The starting design was an antibody Fv that had no reliably modelled position on its target, a bacterial DUF4242 domain-containing protein. All structures here came from models, and all binding effects were predicted from them rather than measured.

Target sequence: MGEEIKFLSFADARNLVAAIQEEENIHDQDKRILTVYNHDNRELCWFDFEELAEAVGDVPKDQQKEAYQDYVLKHIPDWALDI

Starting design: VH: EVQLVESGAEVKKPGSSVKVSCKASGDTFSNYVMSWVRQAPGQGLEWMGGIFSLLGKTNYAQKFQGRVTITADESTSTAYMELSSLRSEDTAVYYCAREDLLFDNPGNTPDAFDVWGQGTTVTVSS VL: QSALTQPASVSGSLGQSVTISCTGSSSDVGGWSDVSWYQQHPGKAPNLMIYDTTRASGVSNRFSGSKSGNTASLTISGLQAEDEADYYCSSVSSSYELVFGGGTKLTVL

Modelled complex:
């Protein structure tokens, strides 16, 4: 009931995020995750890769990495600033 | 914007080691994988490996595993590549290179290099 | 040698078109890791020309990349003297090693 997630602005997210790391899943190769880190090497959040790819939708292959990066940067929760 | 400036040419004897530096200017260093590519005279390009200093991850080409060590100094925005047990066939130009993208694959190996250093010539002769 | 196969040399006349091939396994050419193309003039660092099928910033539209099956191709139309250089393809393998093709020397006749 007061649990609406607010996201950082793109500019604030772009400054906060230092890496969007695809992780290797040795136990379930169909379950891929992206882990988001700040400049102090602290995990901010994570995304299920397949859910992210579905949300982004069809884009030309040579635009996919930028589209995925943009989606991630638009979906950083505002509480990530407290990490 | 970002420029990669490498250390000067070196002449080495067989059996010694060389350490080449690559200084990044103009942006944040730790966000990006710094990679090393070499080219022997008249030969093609050969990837050696790279470092992602933010996460402390390295990836080395199998050919160089055990002889190459890639390190970084975030305080000076400088990456280093050290190649040990030098042989005459290690005579080459050594380039540092990187991709300007935040997204990293599990091996931390960039798909393309859009920024290159000027190259460091290393000559190994007796 | 490299897992990406390029012809050792190709040639074309001024104003003509030339295509350079880069052939490998599906793990080297397809999938998540796309083929990139570099131009290298003598004494200079390589210069990124094509990432998959997209021209790098500032690269002439005379350069185009394509991919079919296990083969990527770089096509250069309207050949000019300054196009004479070495050309390399690259891709990231399924073991996350970056692999370059052996290189192709382009001669402009």
């Amino acid at each position: 009931m007061g649990e609406e997630i607010k996201f950082l602005s793109f500019a604030d997210a772009r400054n906060l995020v230092a890496a969007i790391q695809e992780e290797e899943n040795i136990h379930d190769q169909d379950k891929r995750i992206l882990t988001v880190y700040n400049h102090d090497n602290r995990e901010l959040c994570w995304f299920d890769f397949e859910e992210l790819a579905e949300a982004v939708g069809d884009v030309p292959k040579d635009q996919q990495k930028e589209a995925y990066q943009d989606y991630v940067l638009k979906h950083i929760p505002d509480w990530a600033l407290d990490i | 914007e970002v420029q990669l400036v490498e250390s000067g040419a070196e002449v080495k004897k067989p059996g010694s080691s060389v350490k080449v530096s690559c200084k990044a200017s103009g942006d944040t260093f730790s966000n990006y994988v710094m990679s090393w590519v070499r080219q022997a005279p008249g030969q093609g390009l050969e990837w050696m490996g790279g470092i992602f200093s933010l996460l402390g991850k390295t990836n080395y080409a199998q050919k160089f595993q055990g002889r190459v060590t890639i390190t970084a100094d975030e305080s000076t925005s400088t990456a280093y590549m050290e190649l040990s047990s030098l042989r005459s066939e290690d005579t080459a130009v050594y380039y540092c290179a990187r991709e300007d993208l935040l997204f990293d694959n599990p091996g931390n190996t960039p798909d393309a290099f859009d920024v290159w250093g000027q190259g460091t010539t290393v000559t190994v002769s007796s | 040698q490299s897992a990406l196969t390029q012809p050792a040399s190709v040639s074309g006349s001024l104003g003509q078109s030339v295509t350079i091939s880069c052939t490998g396994s599906s793990s080297d050419v397809g999938g998540w890791s796309d083929v990139s193309w570099y131009q290298q003039h003598p004494g200079k660092a390589p210069n990124l020309m094509i990432y998959d099928t997209t021209r790098a910033s500032g690269v002439s539209n005379r350069f185009s990349g394509s991919k079919s099956g296990n083969t990527a191709s770089l096509t250069i139309s309207g050949l000019q003297a300054e196009d004479e250089a070495d050309y390399y393809c690259s891709s990231v393998s399924s073991s996350y090693e970056l692999v370059f093709g052996g290189g192709t020397k382009l001669t402009v006749l």

H: and L: mark the binder's heavy and light chains, and unprefixed residues belong to the target. Numbering runs sequentially along each chain, without an antibody scheme. Each mutant was made from the baseline, the best design up to that point.

## H:N108D

H:N108 in CDR-H3 had no assignable contacts, since the pose was uncertain. For the aspartate mutant, predicted affinity fell relative to the baseline. The pose stayed uncertain, leaving the cost of the negative charge unexplained.

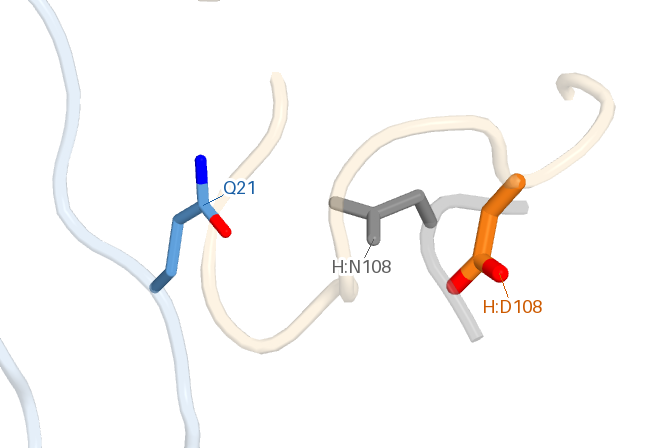
H:N108D near target Q21, with the old side chain gray, the new one orange and target residues blue. Each close-up shows one of several predicted models, with close polar atoms joined by dashes; some don't hold up in repeat predictions, and the text doesn't count them.

## H:N108K

The same asparagine became lysine, longer and positively charged. The modelling suggested that this weakened binding. No dependable pose emerged, and with neither charge helping, asparagine stayed.

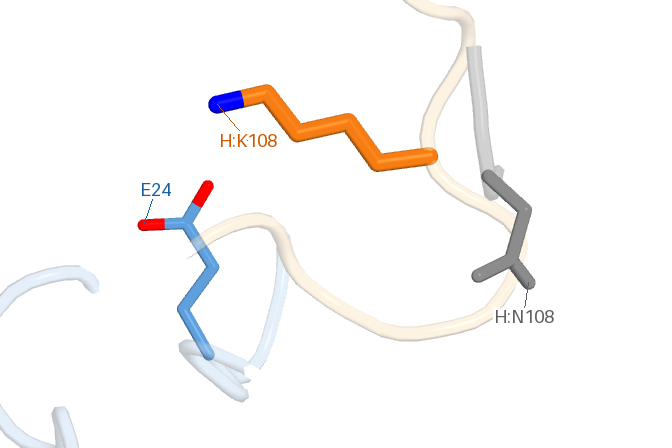
H:N108K near target E24, with the old binder laid onto the new pose.

## H:L102V

H:L102 in CDR-H3, also without known partners, was shortened to the beta-branched valine. Checked in silico, it looked like a downgrade. There was no trustworthy interface to show why.

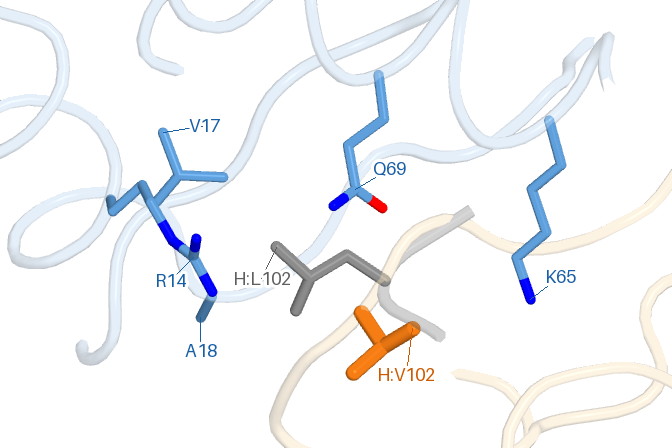
H:L102V with target R14, V17, A18, K65 and Q69.

## H:N31W

H:N31 in CDR-H1, its contacts likewise unknown, became a bulky tryptophan. Predicted affinity dropped below the baseline. The binder still could not be placed, so the cause remained open.

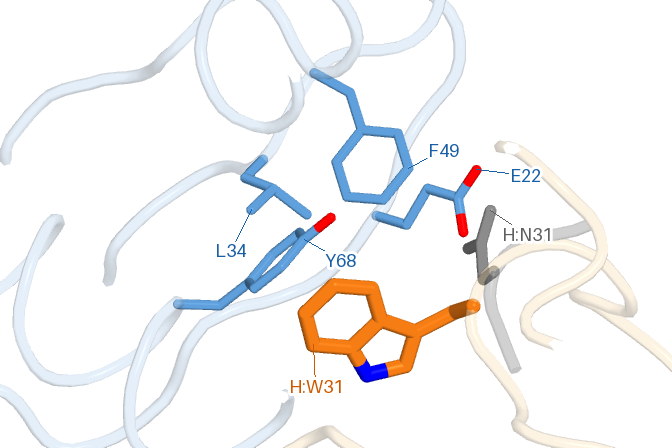
H:N31W with target E22, L34, F49 and Y68, the old binder overlaid on the new pose.

## H:F103I

Isoleucine replaced the aromatic H:F103 in CDR-H3, which had no established contacts. The substitution was predicted to strengthen binding, and this mutant became the baseline.

A credible pose now appeared, with H:I103 against target I20 and L34, both in strands, and helical K65. A compact aliphatic group probably fitted among those hydrophobic side chains and the lysine's carbon stem better than a broad ring.

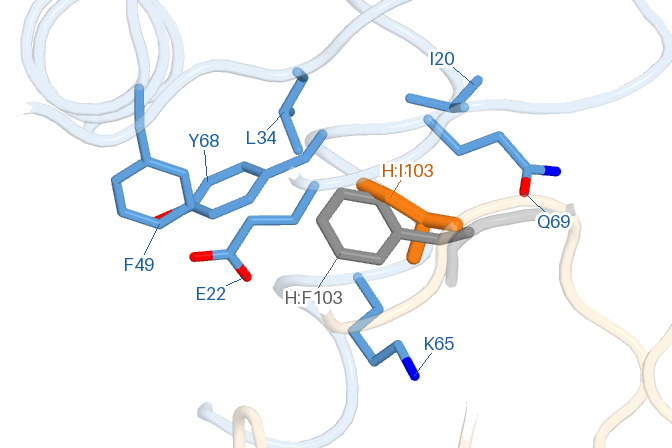
H:F103I with target I20, E22, L34, F49, K65, Y68 and Q69.

## H:D111N

H:D111 in CDR-H3, which formed a salt bridge with target K65, became asparagine. In silico, this looked like a severe downgrade. The pose became uncertain again. Because asparagine keeps roughly the shape of aspartate without its charge, the ion pair was probably an important anchor.

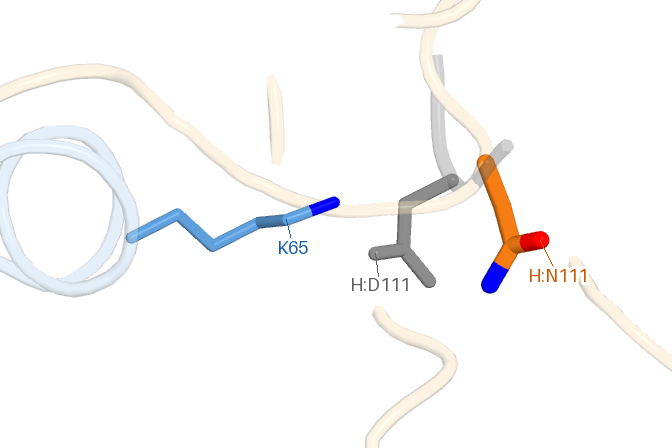
H:D111N and target K65, with the mutant laid onto the earlier design's pose.

## H:N108Y

H:N108, now seen hydrogen bonding to target Q21, was changed to tyrosine. Computed affinity fell far below the baseline. The mutant had no settled position on the target, perhaps because the large ring could neither reproduce the amide's bond nor fit its space.

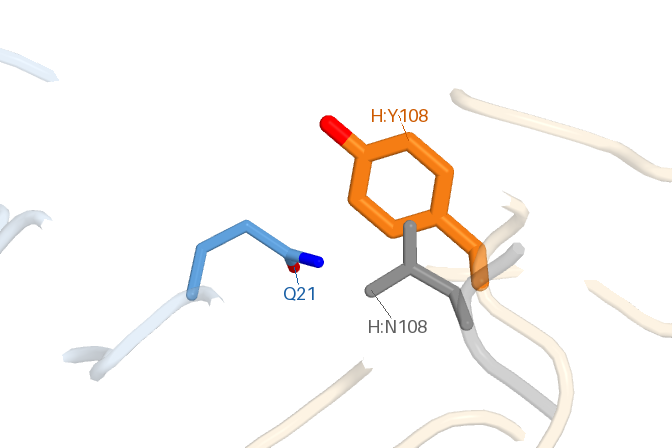
H:N108Y beside target Q21.

## H:D104H

Histidine replaced H:D104 in CDR-H3, whose backbone hydrogen bonded to the backbone of target I20 and E22. The prediction was much stronger binding, and the substitution joined H:F103I in the baseline.

Those backbone bonds persisted, while H:L54 lost its packing on target A18 and L:W32 its hydrogen bond to E22, so the contacts did not explain the gain. Plausibly, histidine relieved repulsion from the target's acidic E22, E23 and E24 while keeping the position polar.

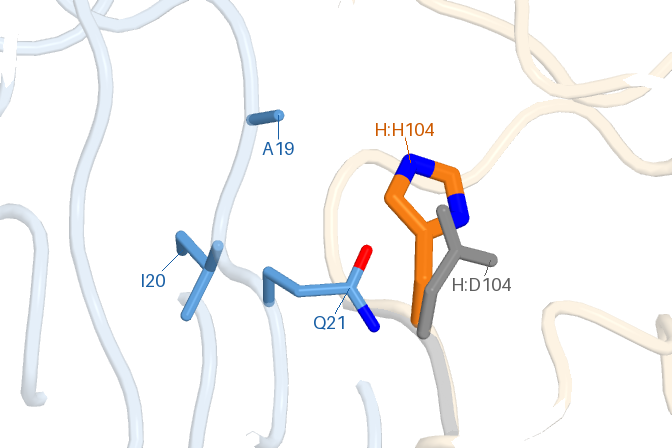
H:D104H alongside target A19, I20 and Q21.

## H:N108G

Glycine removed the H:N108 side chain that bonded to target Q21. On computational checking, it came out as a downgrade.

The position lost steady contact with the target. New contacts appeared elsewhere, but H:P106 let go of target E23, and L:D52 and L:T53 of D62. Asparagine had now outperformed acidic, basic, aromatic and minimal replacements, suggesting that a small neutral amide suited this spot.

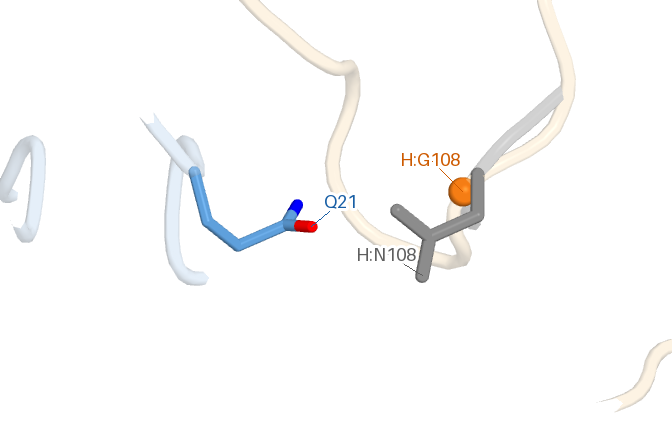
H:N108G beside target Q21.

## H:N31S

H:N31, resting against target A18, was changed to serine. For this mutant, predicted affinity rose, and it became the baseline.

Serine hydrogen bonded to the backbone of A18. L:W32 also regained its bond to target E22, while L:D34 lost its packing against K61. A short hydroxyl side chain probably met the strand more easily than asparagine, consistent with the poor showing of tryptophan earlier.

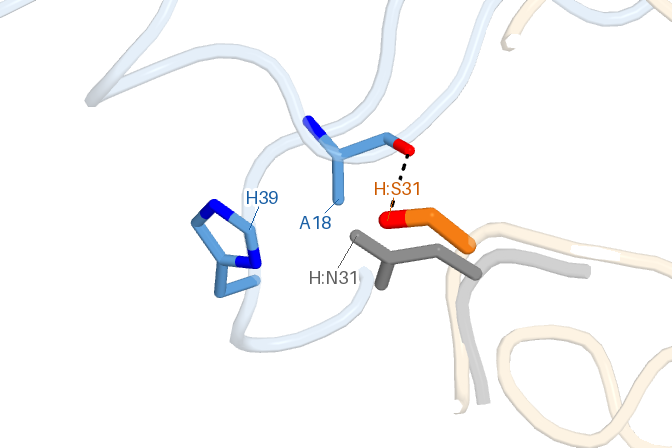
H:N31S with target A18 and H39.

## H:L102N

Asparagine replaced H:L102, which lay against target Q69 and used its backbone to bond with Q69 and the backbone of I20. Binding was expected to weaken sharply.

No reliable pose remained. Since valine had also fared worse, though in the starting design, leucine's reach and hydrophobicity may both have helped hold the loop against the strand.

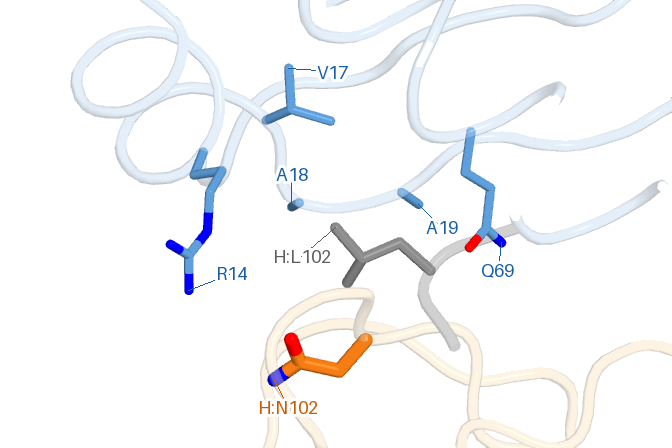
H:L102N with target R14, V17, A18, A19 and Q69.

## L:S33Y

L:S33 in CDR-L1, which had no consistent target contact, became tyrosine. Checked in silico, it looked like a wash, and serine stayed. Tyrosine found no steady partner either, which probably explained the tolerance, although neighbouring L:W32 lost its bond to target E22.

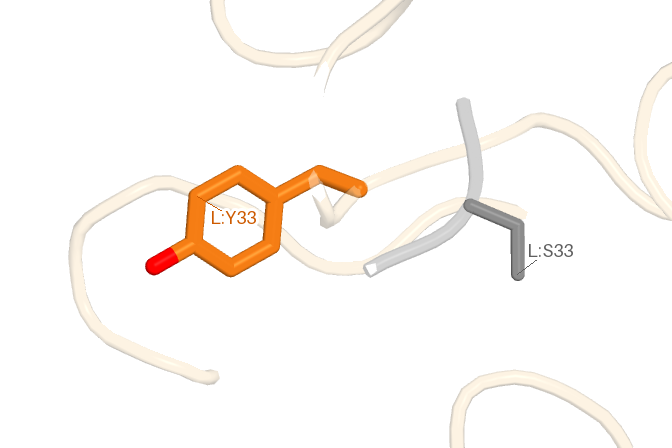
L:S33Y with the old binder laid onto the new pose and no target residue close enough to draw.

## H:T28S

H:T28 in CDR-H1, packed against target H39, was trimmed to serine. Predicted affinity stayed about level, and the baseline was kept. Serine only grazed that histidine, suggesting that threonine's methyl group contributed little.

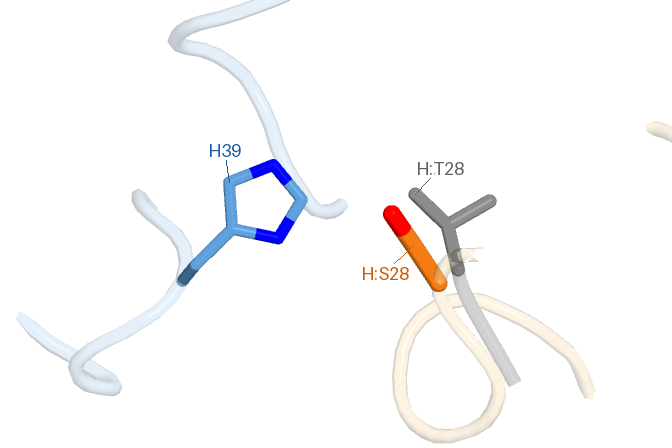
H:T28S beside target H39.

## H:L54P

Proline replaced H:L54 in CDR-H2, which touched target A18 and N41 and bonded to N41 through its backbone. The modelling pointed to much weaker binding.

Proline kept the A18 contact and the bond but no longer packed against N41. H:L55 shifted from target Q21 and Y37 to N41, H:T28 left target H39, and H:F29 met R14 and Q69. Proline's constrained backbone may have reshaped the loop and unsettled its neighbours.

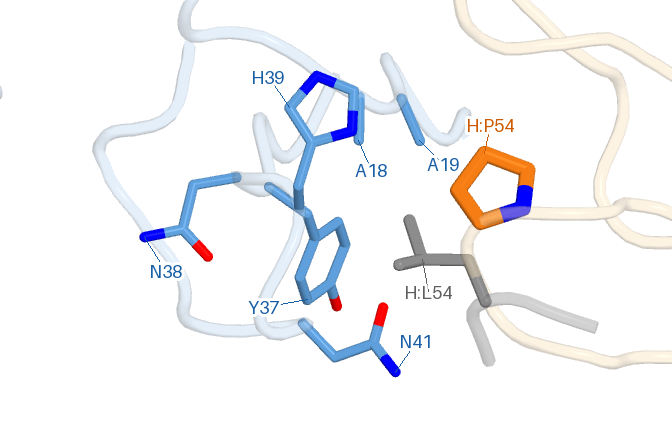
H:L54P with target A18, A19, Y37, N38, H39 and N41.

## H:F52Q

H:F52 in CDR-H2, lying on target A19, became glutamine. In silico, it made little difference, and phenylalanine was retained.

Glutamine scarcely reached A19, and L:W32 lost its bond to target E22. New packing of H:S31 on target A18 and H:L54 on target H39 may have compensated.

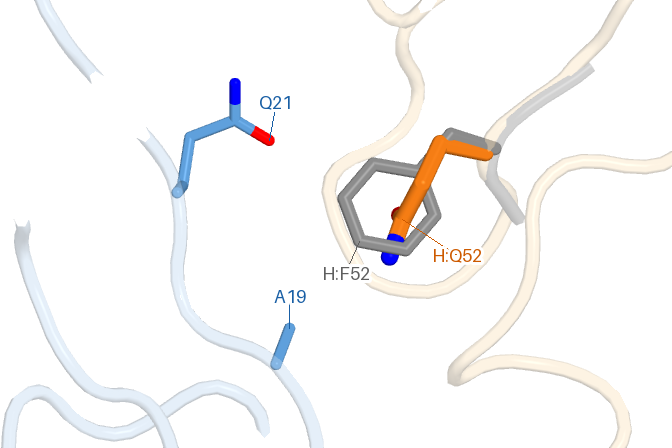
H:F52Q with target A19 and Q21.

## H:H104L

H:H104, paired backbone to backbone with target I20 and E22, was changed to leucine. Predicted affinity fell relative to the baseline.

Leucine kept the pairing and added packing and a backbone hydrogen bond to target Q21. Other contacts were gained too, but H:L55 left Q21, H:L54 lost its bond to N41, and H:T28 left target H39. Leucine may have displaced CDR-H2 at Q21, so lacking a negative charge was apparently not all that mattered here.

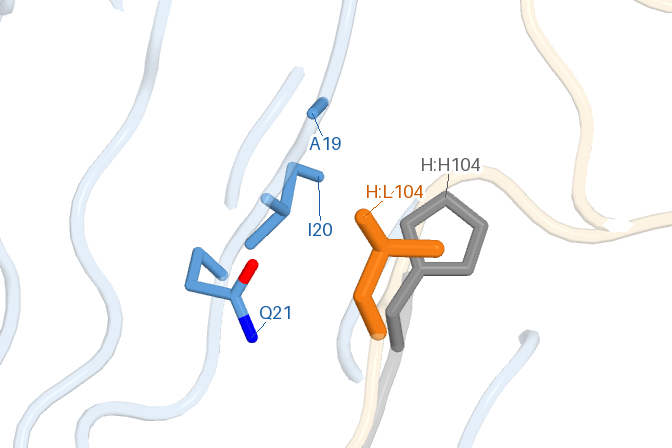
H:H104L alongside target A19, I20 and Q21.

## The final design

The best design carried H:N31S/H:F103I/H:D104H. It had a confidently modelled interface and was predicted to bind far better than the start.

Final design: VH: EVQLVESGAEVKKPGSSVKVSCKASGDTFSSYVMSWVRQAPGQGLEWMGGIFSLLGKTNYAQKFQGRVTITADESTSTAYMELSSLRSEDTAVYYCAREDLLIHNPGNTPDAFDVWGQGTTVTVSS VL: QSALTQPASVSGSLGQSVTISCTGSSSDVGGWSDVSWYQQHPGKAPNLMIYDTTRASGVSNRFSGSKSGNTASLTISGLQAEDEADYYCSSVSSSYELVFGGGTKLTVL

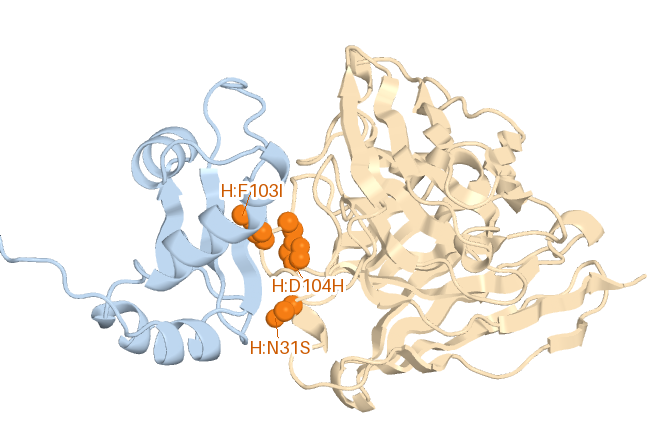
The whole final complex, with the target pale blue, the binder pale orange and side chains that differ from the start as orange spheres.

## What the predictions favored

The predictions favored a CDR-H3 laid along the target's A18 to E22 strand, with H:L102 and H:H104 supplying the backbone pairing. Side chains still mattered there: leucine was preferred at H:102, isoleucine at H:103 against target I20, L34 and K65, and histidine at H:104 near the acidic stretch. Small polar residues did best beside the strand, with serine at H:31 for the A18 backbone and asparagine at H:108 for Q21.

On the target's helix, K65 paired with H:E99 and H:D111, and the negative charge at H:111 appeared critical. L:W32 packed against target F49, Q64, K65 and Y68, L:D34 paired with K61, and CDR-L2 hydrogen bonded to D62, though no substitution tested these light-chain contacts directly. H:28, H:52 and L:33 each tolerated the one alternative tried.

The predictions argued most strongly against neutralizing H:D111, making H:L102 polar, or having aspartate at H:104, tyrosine at H:108 or proline in place of H:L54.